Biochemist: A methionine on a helix of our target, a JAB domain-containing protein from Candidatus Bathyarchaeota, meets both chains of an antibody Fv.

The target: MISDLDKVILIERAVIESVLSYAQMLHPREAILLLKGKVDKQRILVNDTWIPPLATHGNTFSTFPLHMLPMDFSIIGVAHSHPSGALRPSVTDLNKFYGRVMVIVAYPYRSEKNIAIFDREGNRLKYEIV

The starting antibody: VH: QVQLQESGPGLVKPSETLSLTCTVSGFSVSLNYWHWVRQAPGKGLEWLGVIIGPRLKIYNTPFTSRLTISVDTSKNQFSLKLSSVTAADTAVYYCARVKQQSFDHWGQGTLVTVSS VL: EIVLTQSPDFQSVTPKEKVTITCRASQSVRKYLHWYQQKPDQSPKLLIKHASTLMSGIPSRFSGSGSGTDFTLTINSLEAEDAATYYCQQSDSFPLTFGQGTKLEIK

Predicted structure:
Amino acid sequence: MISDLDKVILIERAVIESVLSYAQMLHPREAILLLKGKVDKQRILVNDTWIPPLATHGNTFSTFPLHMLPMDFSIIGVAHSHPSGALRPSVTDLNKFYGRVMVIVAYPYRSEKNIAIFDREGNRLKYEIV
Amino acid sequence: QVQLQESGPGLVKPSETLSLTCTVSGFSVSLNYWHWVRQAPGKGLEWLGVIIGPRLKIYNTPFTSRLTISVDTSKNQFSLKLSSVTAADTAVYYCARVKQQSFDHWGQGTLVTVSS
Amino acid sequence: EIVLTQSPDFQSVTPKEKVTITCRASQSVRKYLHWYQQKPDQSPKLLIKHASTLMSGIPSRFSGSGSGTDFTLTINSLEAEDAATYYCQQSDSFPLTFGQGTKLEIK
Repeated sequence: MISDLDKVILIERAVIESVLSYAQMLHPREAILLLKGKVDKQRILVNDTWIPPLATHGNTFSTFPLHMLPMDFSIIGVAHSHPSGALRPSVTDLNKFYGRVMVIVAYPYRSEKNIAIFDREGNRLKYEIV
Repeated sequence: QVQLQESGPGLVKPSETLSLTCTVSGFSVSLNYWHWVRQAPGKGLEWLGVIIGPRLKIYNTPFTSRLTISVDTSKNQFSLKLSSVTAADTAVYYCARVKQQSFDHWGQGTLVTVSS
Repeated sequence: EIVLTQSPDFQSVTPKEKVTITCRASQSVRKYLHWYQQKPDQSPKLLIKHASTLMSGIPSRFSGSGSGTDFTLTINSLEAEDAATYYCQQSDSFPLTFGQGTKLEIK
């Protein structure tokens, strides 16, 4: 069985741009975004992003109720921002891992250099912008 | 420095589509968050919606069926379309930027009158 | 949606007096409350962000306070140039909303 770690991870530039912009707009609040896309034998493609239906309650990522998200197989991960600038998941972040990938976007939210992708174990993953 | 300039027709007939463009200088439209706000004559400010980079859009609830906000990266512009207008849509329309949760830059505003 | 209610709607004020404008939110907006000044035929101008942070270039006679649901804009020693309409605005949750405005005039 091929694990997701062996797959090529692709993220559309438009998703990168919206994730950065949303985090900038909300700073110093944490931004929480659903990542949508497609998974096949060779690839994970992230091609869309949505504001979660419960984000309007003023939650931080640690308190966000991931278990209440609708069943939607096109949700392939969650992105959240780090106002501190830390480009690594905390233990609390990893305990709230959802889907296939975790994306962290860190202050100052200026470019893809402020974005990192992690697996469930907290290992940083390579990805390509398309 | 960031500058915002609204443009578009000042008169629109009822039932037609109101269309405005905001030209942005000083920043890329694809990497920021662009709002439309309006103010009916003698009334307060009403937030219409935002486009946040090219993918994220949030519209105020009364406008979800009539409002489209979009970006043209080649012209560094973002736009507003409001369909099926009535006299109640007569207002000054502002484009604006939010930075760190407050509106720090506004266009000069453009009056759009909905009348036969 | 969060409703912001300002008080008063209108006030006629003598120069050099202290002016207090309140904004009450229908639910907590924490500190994500901002104040704007709008003069006739002009765009709004940001005065105070995050309840109490005075923007660069705004005279020190302006100050803001509050958190949660109750907020205050204060103008110490009103100047003639302060005649304008003042709005509060919350960014705690979408949709973004404004108070109905407070018009200040000089006696």

Structural biologist: That is Met25. Numbering runs sequentially along each chain, and residues not marked heavy-chain or light-chain are the target's. All structures and outcomes here are model predictions, untested by experiment.

Biochemist: Up, down or flat: binding after heavy-chain Q100R?

Structural biologist: Flat, in the prediction. The CDR-H3 glutamine rests against His27, whereas arginine only grazes it, so that contact seems dispensable. The start remains our baseline.

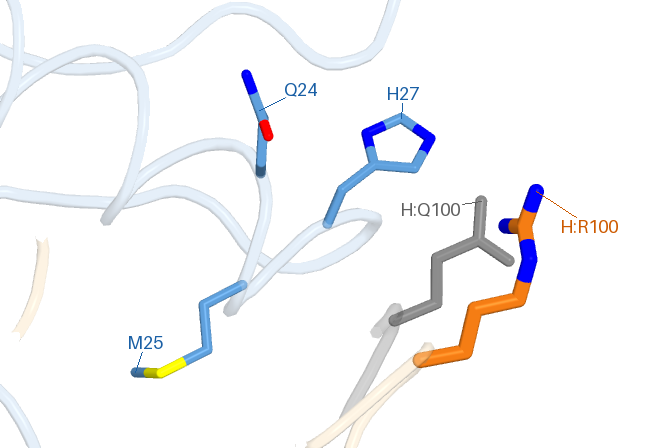
Heavy-chain Q100R near Gln24, Met25 and His27, with the old side chain gray, the new one orange and target residues blue. Only one of the repeated predictions is pictured each time, with dashes for its possible hydrogen bonds; some don't hold up in repeat predictions, and the text doesn't count them.

Biochemist: Would heavy-chain H35F/L56G be a stronger or weaker candidate?

Structural biologist: Far weaker, the model suggests. Heavy-chain His35 in CDR-H1 merely brushes Met25, but heavy-chain Leu56 in CDR-H2 nestles among Ser18, Tyr22, Leu33, Thr49 and Trp50. Glycine would leave that largely hydrophobic patch bare. However, the mutant cannot be placed reliably, and either mutation could be responsible.

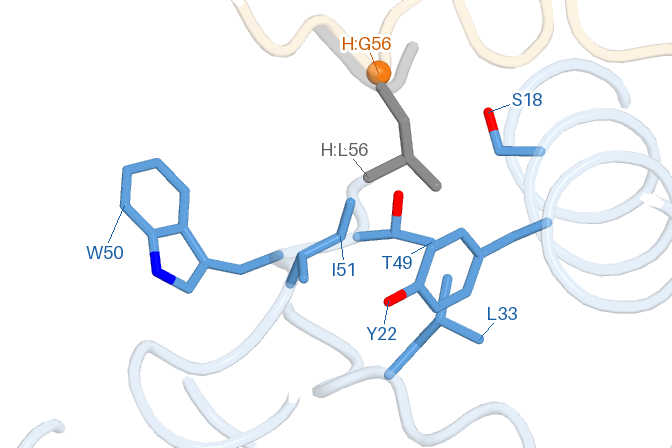
Heavy-chain L56G with Ser18, Tyr22, Leu33, Thr49, Trp50 and Ile51.

Biochemist: In the model, does heavy-chain K99H tighten or loosen the complex?

Structural biologist: It tightens it, giving a new baseline. The CDR-H3 lysine has no lasting contact, and histidine just skims Met25. Elsewhere, light-chain Ser93 gains packing and a hydrogen bond with His57, so the benefit may be indirect.

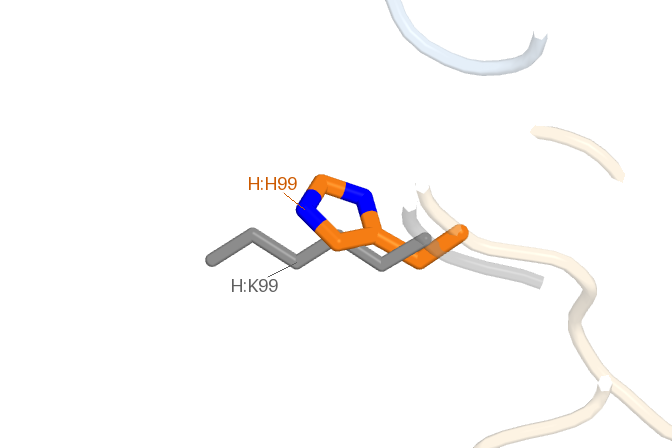
Heavy-chain K99H, with no target residue near enough to draw.

Biochemist: Claim: heavy-chain L56T/light-chain R30D binds better than the baseline. Agree or disagree?

Structural biologist: Disagree; it is predicted to be about equal. Threonine trades leucine's broad packing for hydrogen bonds to Ser18 and Thr49 and contact with Ile51. In CDR-L1, aspartate removes a positive charge near Arg29 but finds no partner. Two hydrogen bonds disappear elsewhere, so gains and losses may cancel.

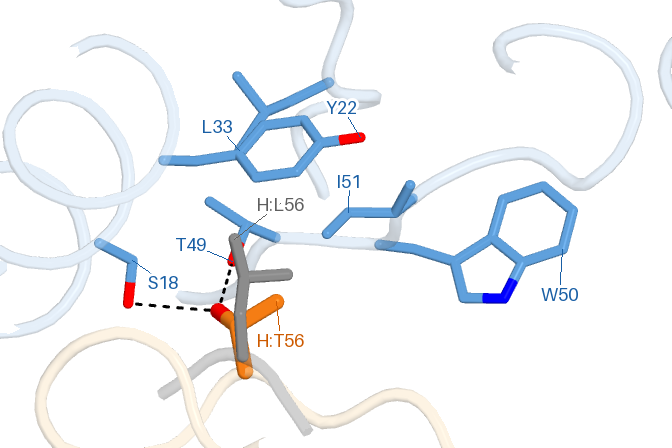
Heavy-chain L56T with Ser18, Tyr22, Thr49 and Ile51.

Biochemist: What would you expect from heavy-chain I52Q?

Structural biologist: Expect much weaker binding. This CDR-H2 isoleucine lies against Ser21, Tyr22 and Met25, with a backbone hydrogen bond to Ser18. The mutant yields no dependable complex; polar glutamine probably suits that greasy surface poorly.

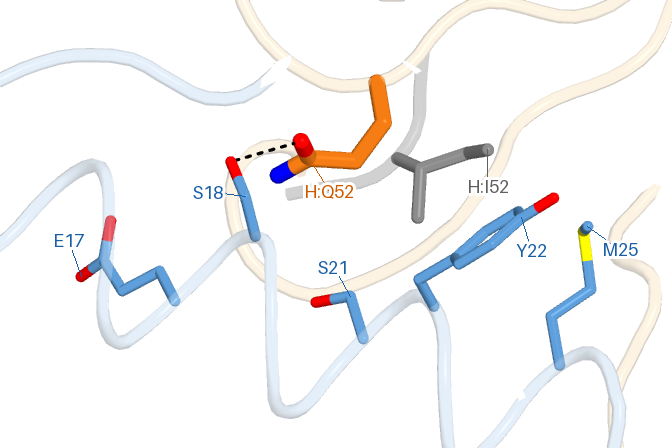
Heavy-chain I52Q beside Ser18, Ser21, Tyr22 and Met25.

Biochemist: Binding after heavy-chain R55S: up, down or flat?

Structural biologist: Flat, as computed. This CDR-H2 arginine forms a salt bridge with Glu12, touches Ala14, and hydrogen-bonds with Ser18 and the Asn47 backbone. Serine hardly reaches Ser18, while light-chain Phe94 gains contact with Leu26. Perhaps the arginine's polar bonds only just repay the cost of shedding water.

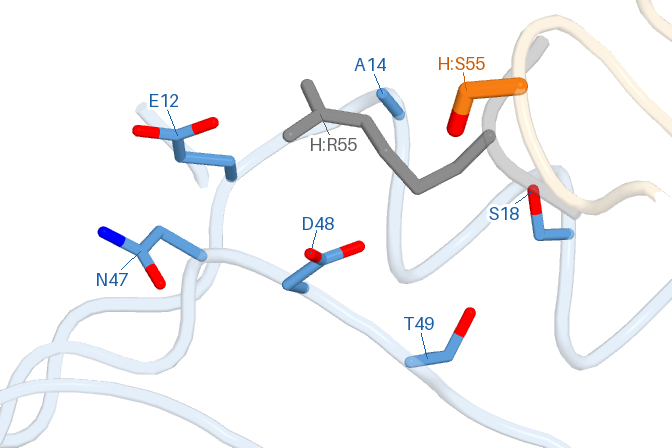
Heavy-chain R55S near Glu12, Ala14, Ser18 and Asn47.

Biochemist: Is heavy-chain P54T a stronger or weaker candidate?

Structural biologist: Weaker, by prediction. The CDR-H2 proline sits against Ala14 and Glu17. Threonine hydrogen-bonds to Glu17, but heavy-chain Ile52 and Arg55 both lose their backbone bonds to Ser18. Proline's rigid ring plausibly holds the loop in shape.

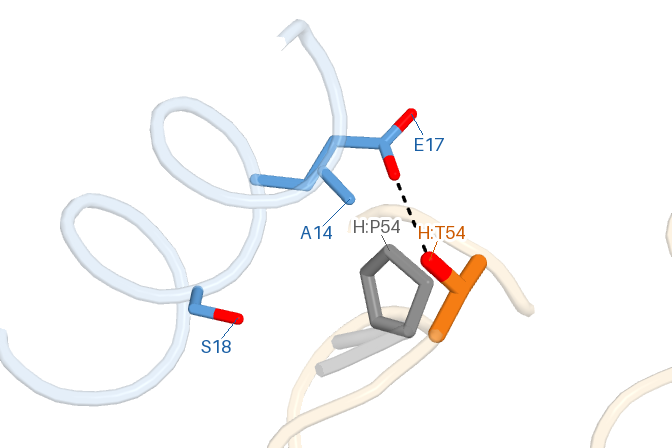
Heavy-chain P54T with Ala14, Glu17 and Ser18.

Biochemist: Does heavy-chain R55H tighten or loosen the modelled complex?

Structural biologist: Neither. Histidine keeps the Ala14 contact and hydrogen-bonds to Asp48, giving up arginine's other partners. Again, the Glu12 salt bridge looks optional.

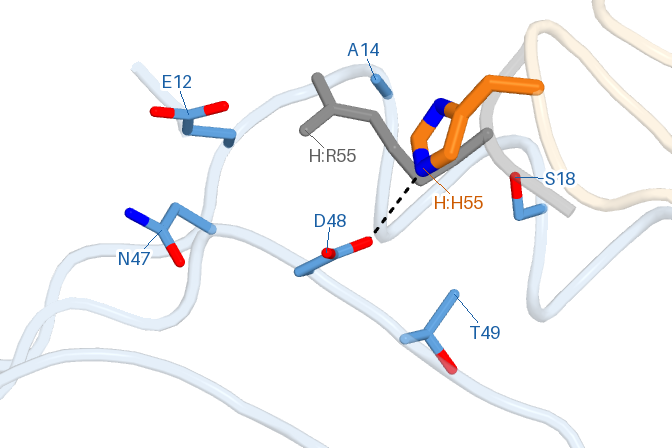
Heavy-chain R55H near Glu12, Ala14 and Asp48.

Biochemist: Claim: heavy-chain H35V/light-chain Y32I beats the baseline. Agree or disagree?

Structural biologist: Disagree; predicted binding is far worse. Light-chain Tyr32 in CDR-L1 leans on Arg29, and aromatic rings pair well with arginine. Yet this mutant also replaces heavy-chain His35, at the edge of Met25. It has no trustworthy bound structure, and I cannot separate the two effects.

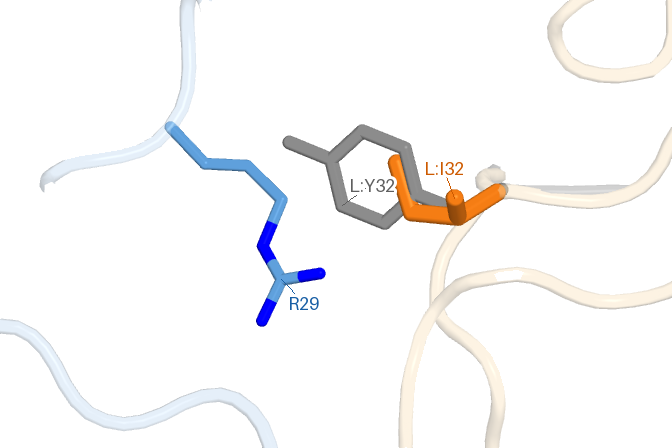
Light-chain Y32I beside Arg29, with the mutant laid onto the baseline's pose.

Biochemist: What should I expect with heavy-chain Q100V?

Structural biologist: Expect roughly unchanged binding. Valine gives up glutamine's His27 contact and its backbone bond with Met25. Neighboring heavy-chain Gln101 gains a hydrogen bond to Arg29, which may compensate.

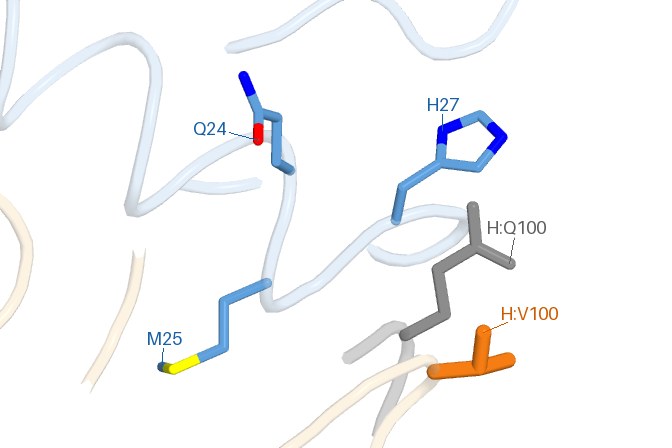
Heavy-chain Q100V with Gln24, Met25 and His27.

Biochemist: Up, down or flat for heavy-chain S28T/S30T?

Structural biologist: Up, in the model, and both join the baseline. In CDR-H1, heavy-chain Thr30 hydrogen-bonds to Glu17, where serine only brushes Glu17 and Ser21. Heavy-chain position 28 has no persistent contact either way. The new bond is a plausible cause, but neither mutation appears alone.

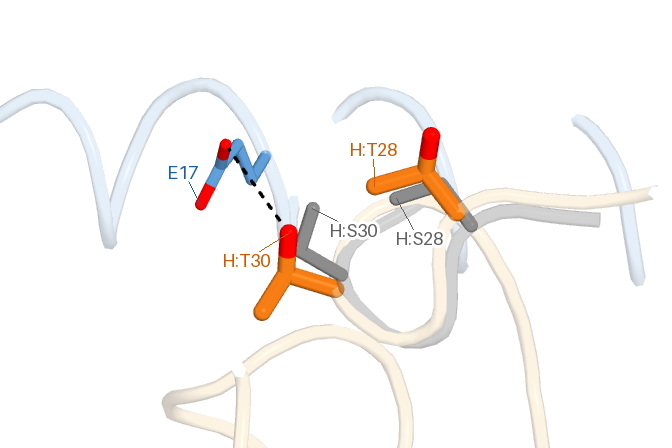
Heavy-chain S28T/S30T with Glu17.

Biochemist: Would light-chain R30S make a stronger or weaker candidate?

Structural biologist: Neither; it is computed as equivalent. Serine removes the like charge beside Arg29 without engaging the target, and two hydrogen bonds lapse elsewhere. As with the earlier aspartate, relieving that apparent repulsion brings no net gain.

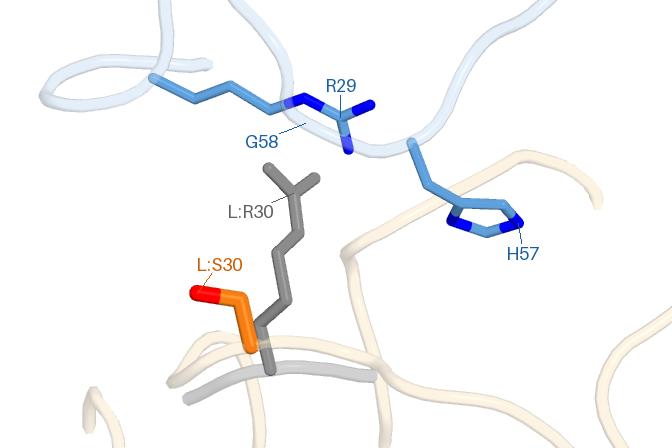
Light-chain R30S near Arg29, His57 and Gly58.

Biochemist: In the model, does heavy-chain Y33A tighten or loosen things?

Structural biologist: It tightens the complex and becomes the baseline. The CDR-H1 tyrosine contacts Ser21, Gln24 and Met25, hydrogen-bonding to Gln24; alanine keeps only Met25. Meanwhile heavy-chain Thr30 settles against Glu17 and takes over a backbone bond to Ser21 from heavy-chain Leu31, and heavy-chain Arg55 adds a salt bridge with Asp48. Less bulk may let the loops seat better.

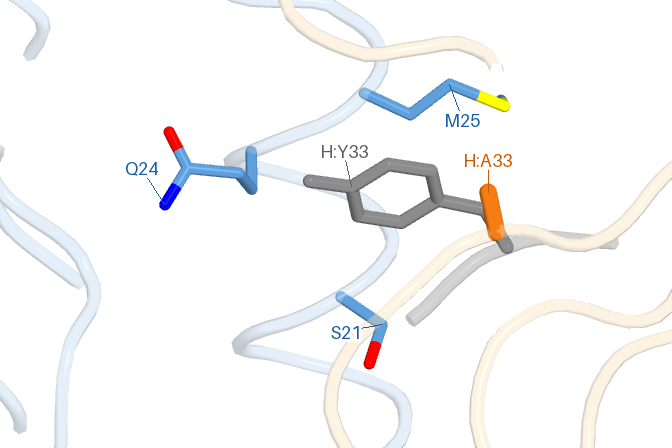
Heavy-chain Y33A beside Ser21, Gln24 and Met25.

Biochemist: Claim: heavy-chain L31R/A33L is a better binder than the baseline. Agree or disagree?

Structural biologist: Disagree; it is predicted to bind worse. Arginine keeps the old leucine's Glu17 contact and adds a salt bridge there, packing with Leu20 and a bond to the Arg110 backbone. Heavy-chain Leu33 touches Met25, as alanine does. But heavy-chain Thr30 loses its hold on Glu17 and Ser21, so either larger side chain may displace the loop.

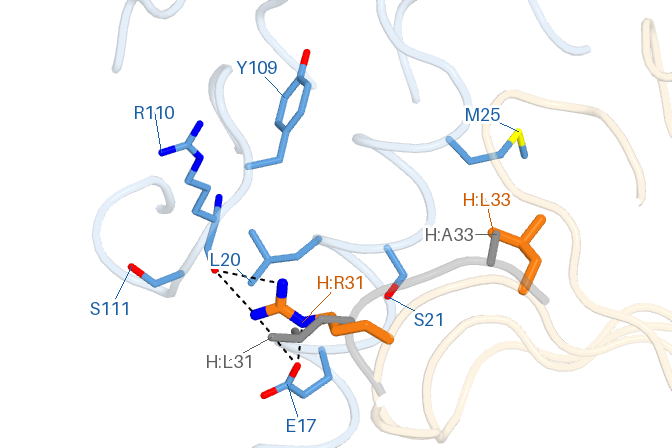
Heavy-chain L31R/A33L with Glu17, Leu20, Met25 and Arg110.

Biochemist: Which design is best overall?

Structural biologist: The one carrying heavy-chain S28T/S30T/Y33A/K99H. It is predicted to bind far better than the start, with a confidently modelled interface.

Its sequence: VH: QVQLQESGPGLVKPSETLSLTCTVSGFTVTLNAWHWVRQAPGKGLEWLGVIIGPRLKIYNTPFTSRLTISVDTSKNQFSLKLSSVTAADTAVYYCARVHQQSFDHWGQGTLVTVSS VL: EIVLTQSPDFQSVTPKEKVTITCRASQSVRKYLHWYQQKPDQSPKLLIKHASTLMSGIPSRFSGSGSGTDFTLTINSLEAEDAATYYCQQSDSFPLTFGQGTKLEIK

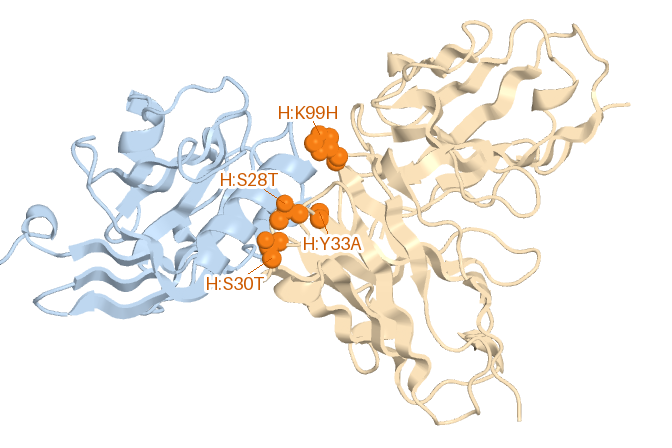
The whole final complex, target pale blue and antibody pale orange, with side chains that differ from the start as orange spheres.

Biochemist: So what does this target want from a binder?

Structural biologist: The predictions favor hydrophobic cover around Tyr22, Met25 and Trp50, supplied here by heavy-chain Ile52 and heavy-chain Leu56, although threonine can replace the latter in one paired mutant. They favor rigid heavy-chain Pro54, small heavy-chain Ala33, heavy-chain His99, and the CDR-H1 threonine pair, one of which reaches Glu17. Heavy-chain positions 55 and 100 and light-chain position 30 tolerate the alternatives tried.

They argue against glutamine at heavy-chain 52 and threonine at heavy-chain 54. Less certainly, because the mutations come paired, they disfavor glycine at heavy-chain 56, enlarging heavy-chain positions 31 and 33 together, and replacing heavy-chain His35 or light-chain Tyr32. Overall, fit against the target's helix seems to matter more than extra salt bridges.